Side-chain changes in a minibinder against a Peptoniphilus DUF2513 protein

The target was a DUF2513 domain-containing protein from Peptoniphilus, or possibly one domain of it. The site lay in its mostly helical C-terminal stretch, which mixes hydrophobic side chains with serines and a few charged residues.

Target sequence: MIILKRDLDLIRDMLIKIEDLTPSKEVTLEDFLELSSDKDKLYYHLELIIDNNFISYKAMPCMGAKYNLFIIHRLTSQGHDYLDSVRDPGIYKETKSKIGSLVKSCSLAVFQATAESVIKSHLGI

Starting binder sequence: GNYTREELERALEAQRQQRRRLERMREEAEERGDKPDVEAIELVLPGIFEETEALLERLIAAA

None of these binders was made or tested, so all structures and effects on binding are computed predictions. The binder had 63 residues, and every residue numbered 98 or higher below belongs to the target.

Two binder helices faced the site. Helix 1 lay against target residues from A109 to S117, while helix 2 ran from the loop around S107, past K98, toward L123. Each mutant was made from and compared with the baseline, the best design up to that point.

The first mutant changed Q to E at position 18 in helix 1, where the glutamine hydrogen-bonded to target S117 and the backbone of A113. Predicted binding was reduced. E18 formed a salt bridge with K120 but lost those bonds and sat near E116, whose like charge probably offset the new attraction.

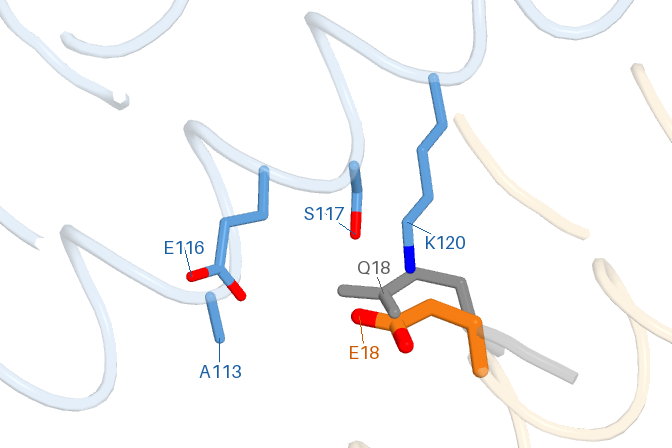
Q to E at binder position 18, with the old side chain gray, the new one orange, and target A113, E116, S117 and K120 blue. The close-ups each come from a single predicted structure, whose polar contacts are dashed; the text goes by what most predictions agree on, which may be fewer bonds.

Next came I to V at position 48 in helix 2, where the isoleucine rested against K98, S117 and V118. Predicted binding was improved, and this mutant became the baseline. V48 touched K98 and T114, F49 gained A113 and T114, and Q15 reached S117, although R21 lost its salt bridge to E116. The smaller side chain may have let the helices settle differently against the target.

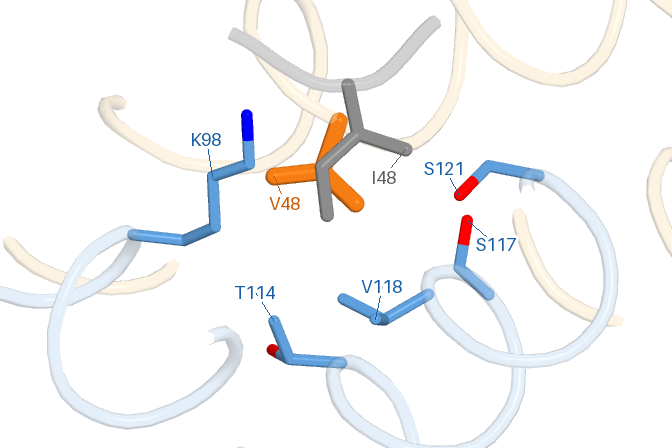
I to V at position 48, with target K98, T114, S117 and V118.

One mutant paired M to L at position 25 in helix 1 with L to R at position 55 in helix 2. M25 had touched A109 and V110, and L55 had touched S121. The pair was predicted to bind more weakly. R55 reached I125 and hydrogen-bonded to the backbones of S121 and L123, while L25 kept only A109. Lost hydrophobic packing may have outweighed the new bonds, though neither change was tried alone.

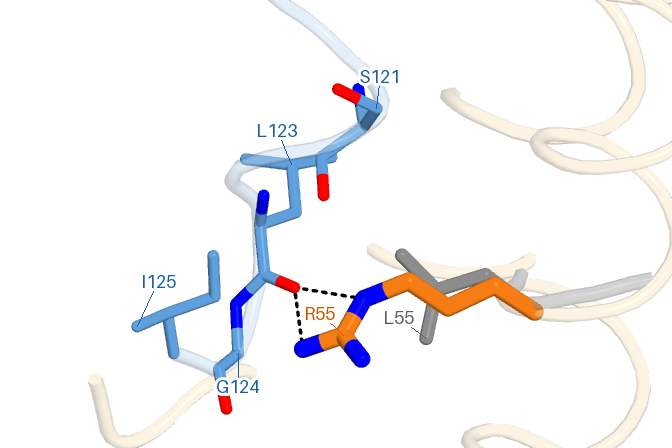
L to R at position 55, with target S121, L123, G124 and I125.

Q to Y at position 18 came with I to L at position 41 in helix 2. In the baseline, Q18 now touched A113 and hydrogen-bonded to E116, while I41 lay against V110. These changes were expected to reduce affinity greatly. Y18 leaned on E116 and K120, L41 still met V110, and several contacts gained with V48 disappeared. Either the bulky ring or the differently branched leucine could have disturbed the fit.

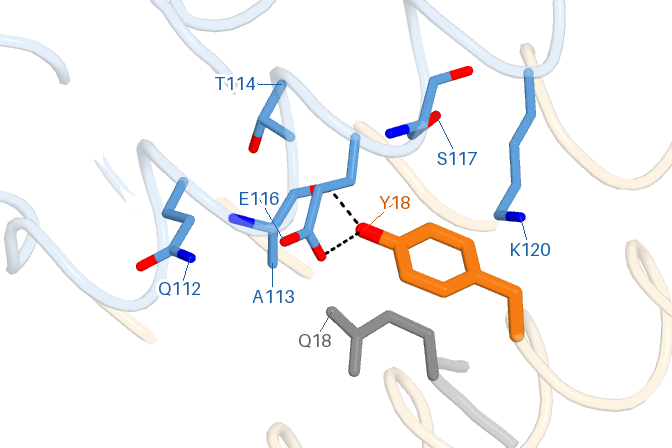
Q to Y at position 18, with target A113, E116, S117 and K120.

Within helix 2, D to I at position 37 was combined with L to M at position 43. D37 had hydrogen-bonded to both the side chain and backbone of S107, and L43 had touched I99. Predicted binding was sharply reduced, and the binder could not be placed reliably. An isoleucine side chain cannot form hydrogen bonds, so a lost anchor on the target loop is plausible, though M43 may have contributed.

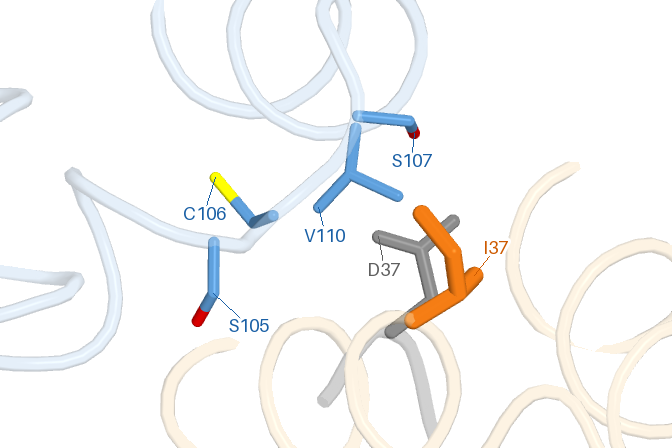
D to I at position 37, laid onto the baseline pose beside target S105, C106, S107 and V110.

Another helix 2 mutant carried F to V at position 49 and T to K at position 52. F49 had covered A113, T114 and S117, while T52 hydrogen-bonded to S117 and touched K120 and S121. It was inferior by the score. V49 only grazed S117, and K52 reached toward I125 and the backbone of S121. Both changes probably loosened the hold on the middle of the target helix.

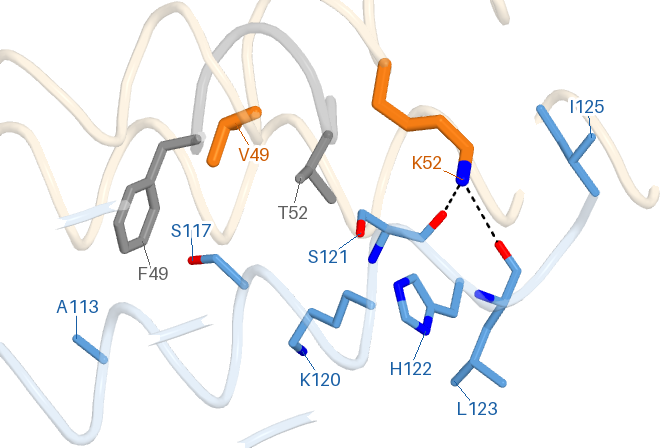
F to V at position 49 and T to K at position 52, with target A113, S117, S121 and I125.

L to K at position 22 in helix 1 was tried with L to G at position 55. L22 had only brushed A113, and L55 had rested on S121. Much weaker binding was predicted, with no dependable model of the complex. Glycine tends to destabilize helices and lysine is costly to bury, so either change might have harmed the binder's own fold.

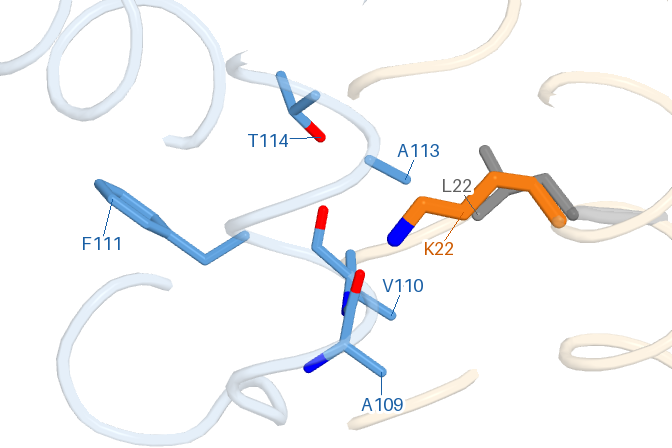
L to K at position 22, laid onto the baseline pose beside target A109, V110 and A113.

The next changes were I to A at position 41, which touched V110, and T to M at position 52, which met S117, K120 and S121. The mutant was far inferior by the score. A41 scarcely reached V110, while M52 touched K120, S121 and I125 without the hydrogen bond to S117. A packing gap, the missing bond or both could account for this.

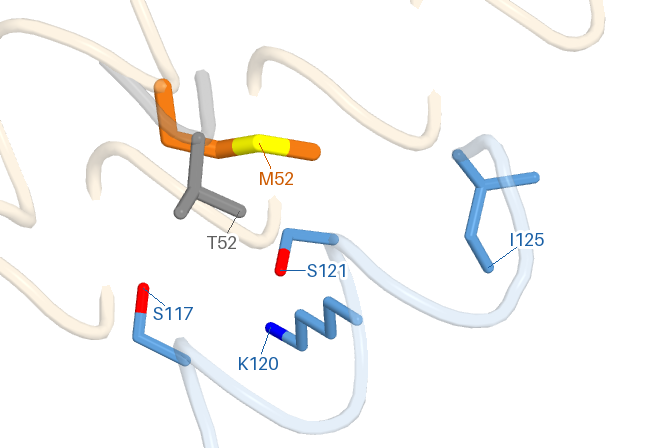
T to M at position 52, with target S117, K120, S121 and I125.

Q to M at position 18 replaced the glutamine that touched A113 and hydrogen-bonded to E116. Predicted binding was essentially unchanged, and the baseline kept Q18. M18 still lay against A113, suggesting that a flexible, neutral side chain of similar size could do without that hydrogen bond.

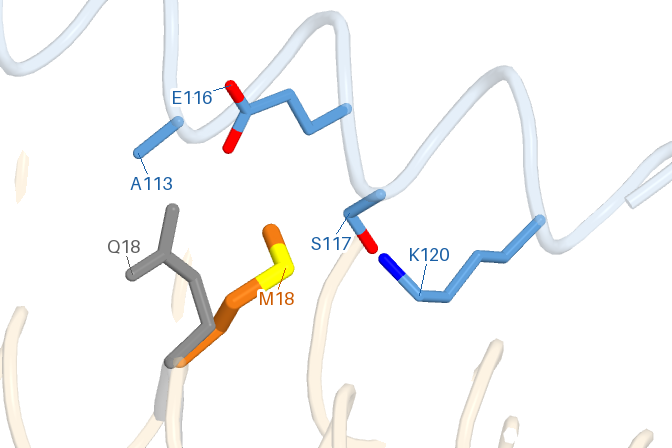
Q to M at position 18, with target A113, E116, S117 and K120.

A to F at position 40 altered a helix 2 residue that sat against L102. This was expected to reduce affinity severely. No trustworthy placement of the binder emerged, so the new contacts were unknown, but the ring was probably too large for the space that alanine had occupied.

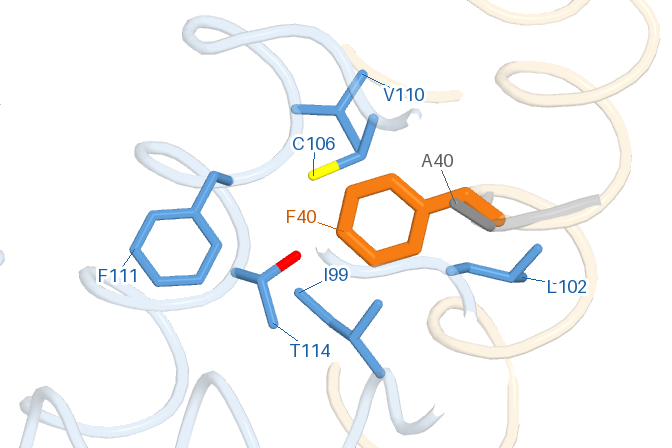
A to F at position 40, with target I99, L102, C106 and V110.

L to F at position 55 replaced the leucine lying against S121. The mutant was predicted to bind about as tightly as the baseline and was not carried forward. F55 kept that contact, while binder L59 lost touch with G124. There appeared to be room for a ring here, but little extra surface for it to cover.

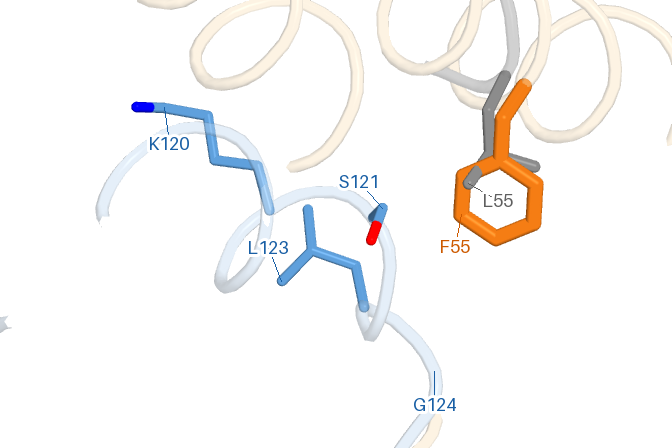
L to F at position 55, with target K120, S121, L123 and G124.

In the loop near the binder's N-terminus, Y to W at position 3 changed a residue that touched L123. Predicted binding was reduced. W3 kept the packing and added a hydrogen bond to the backbone of L123, so the contacts did not explain the result.

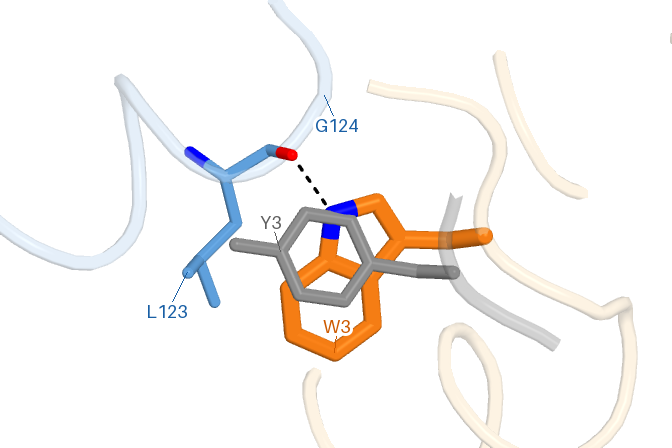
Y to W at position 3, with target L123 and G124.

Back in helix 2, V to L at position 44 lengthened a side chain that rested on T114. The mutant was predicted to bind far more weakly. L44 touched K98 and I99 as well as T114, while L59 lost G124. The added contacts may have reflected crowding in a space that valine already filled.

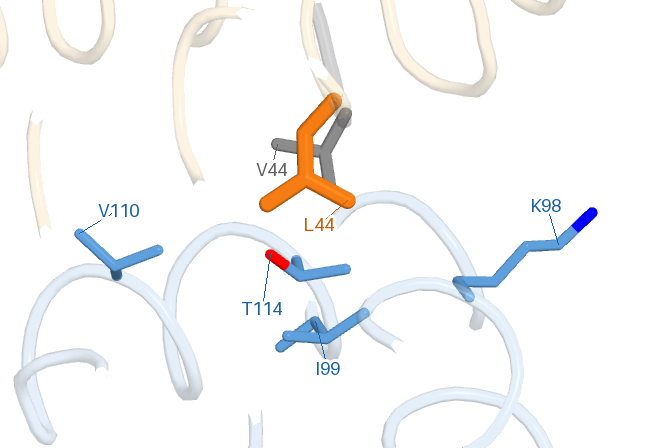
V to L at position 44, with target K98, I99, V110 and T114.

Y to V at position 3 was joined by Q to R at position 18, replacing the tyrosine on L123 and the glutamine beside A113 and E116. Predicted binding was greatly reduced. The binder shifted, V3 made no lasting contact, and Q15 lost its hold on S117 and K120. R18 touched S117 but also lay close to the positive K120, so charge repulsion and the missing tyrosine were both plausible causes.

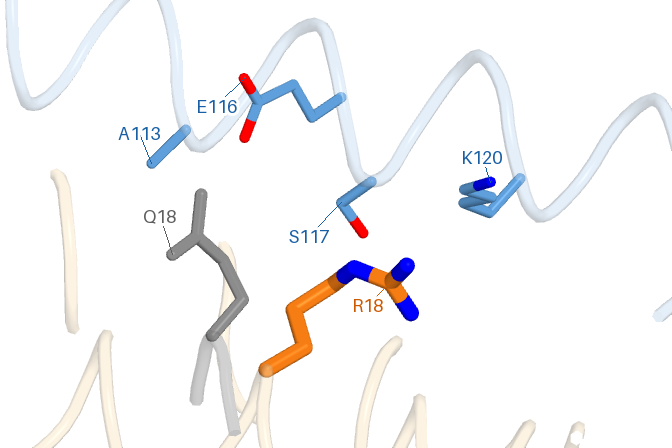
Q to R at position 18, with target A113, E116, S117 and K120.

F to S at position 49 exchanged the ring over A113, T114 and S117 for a small polar group. By the score, this mutant was far inferior. S49 had no stable contact with the target, and Q18 took over from Q15 at S117. As a single change, it suggested that the hydrophobic bulk of F49 mattered, whether for covering the target or supporting the binder's helices.

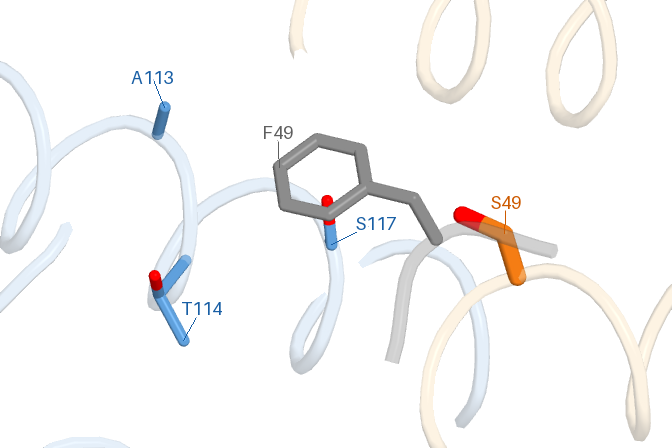
F to S at position 49, with target A113, T114 and S117.

V to S at position 44 was then combined with F to E at position 49. Both old residues had touched T114, with F49 also on A113 and S117. The pair was expected to reduce affinity greatly. The binder moved on the target, and although S44 hydrogen-bonded to T114, E49 found no steady partner. A polar bond was apparently a poor trade for hydrophobic packing.

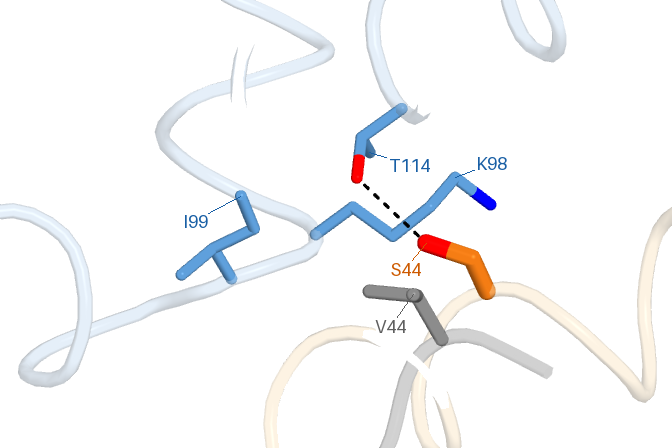
V to S at position 44, with target K98, I99 and T114.

V to N at position 44, made alone, put an amide where valine had met T114. Predicted binding was strongly reduced. N44 touched K98 instead, and the hydrogen bonds of Q15 and Q18 rearranged. Taken with the leucine and serine mutants, this suggested a position suited to a side chain both compact and nonpolar.

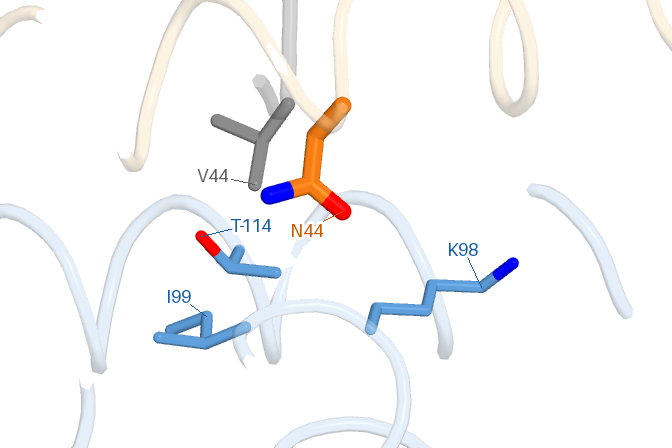
V to N at position 44, with target K98, I99 and T114.

In helix 1, Q to M at position 15 was paired with R to K at position 21. Q15 had hydrogen-bonded to S117 and touched K120, while R21 only skimmed A113. This mutant was predicted to bind more tightly and became the baseline. M15 lay against K120 and S121, K21 formed a salt bridge with E116, and Q18 regained its original hydrogen bonds. These gains probably outweighed the packing that V48 lost on T114 and F49 lost on A113 and T114, but neither change could be credited separately.

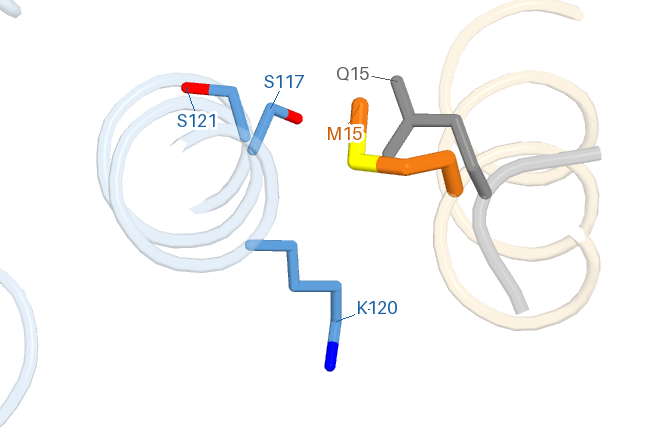
Q to M at position 15, with the old binder laid onto the new pose beside target S117, K120 and S121.

The best design overall thus carried Q to M at position 15, R to K at position 21 and I to V at position 48. It was far superior to the start by the score, and its interface was modelled with confidence.

Final binder sequence: GNYTREELERALEAMRQQRRKLERMREEAEERGDKPDVEAIELVLPGVFEETEALLERLIAAA

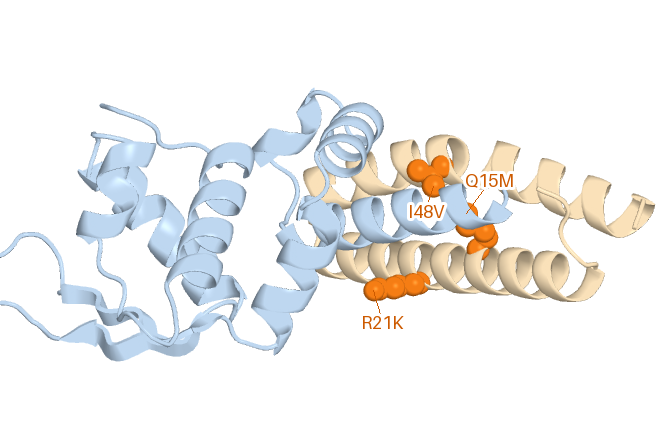
The final complex, with the target pale blue, the binder pale orange and the side chains that differ from the start as orange spheres.

For this target, the predictions favored a closely fitted hydrophobic face on helix 2: a small A40 against L102, compact valines at positions 44 and 48 against T114 and K98, and a large F49 by S117. They also supported keeping D37 on S107, I41 on V110 and T52 by S121, although these were changed only in pairs. On helix 1, they favored a neutral glutamine or methionine at position 18, and M15 beside K120 together with K21 facing E116. They disfavored extra bulk at positions 40 and 44, polar residues at 44 and 49, tryptophan in place of Y3, and probably either charge at position 18, which lay between the target's oppositely charged E116 and K120.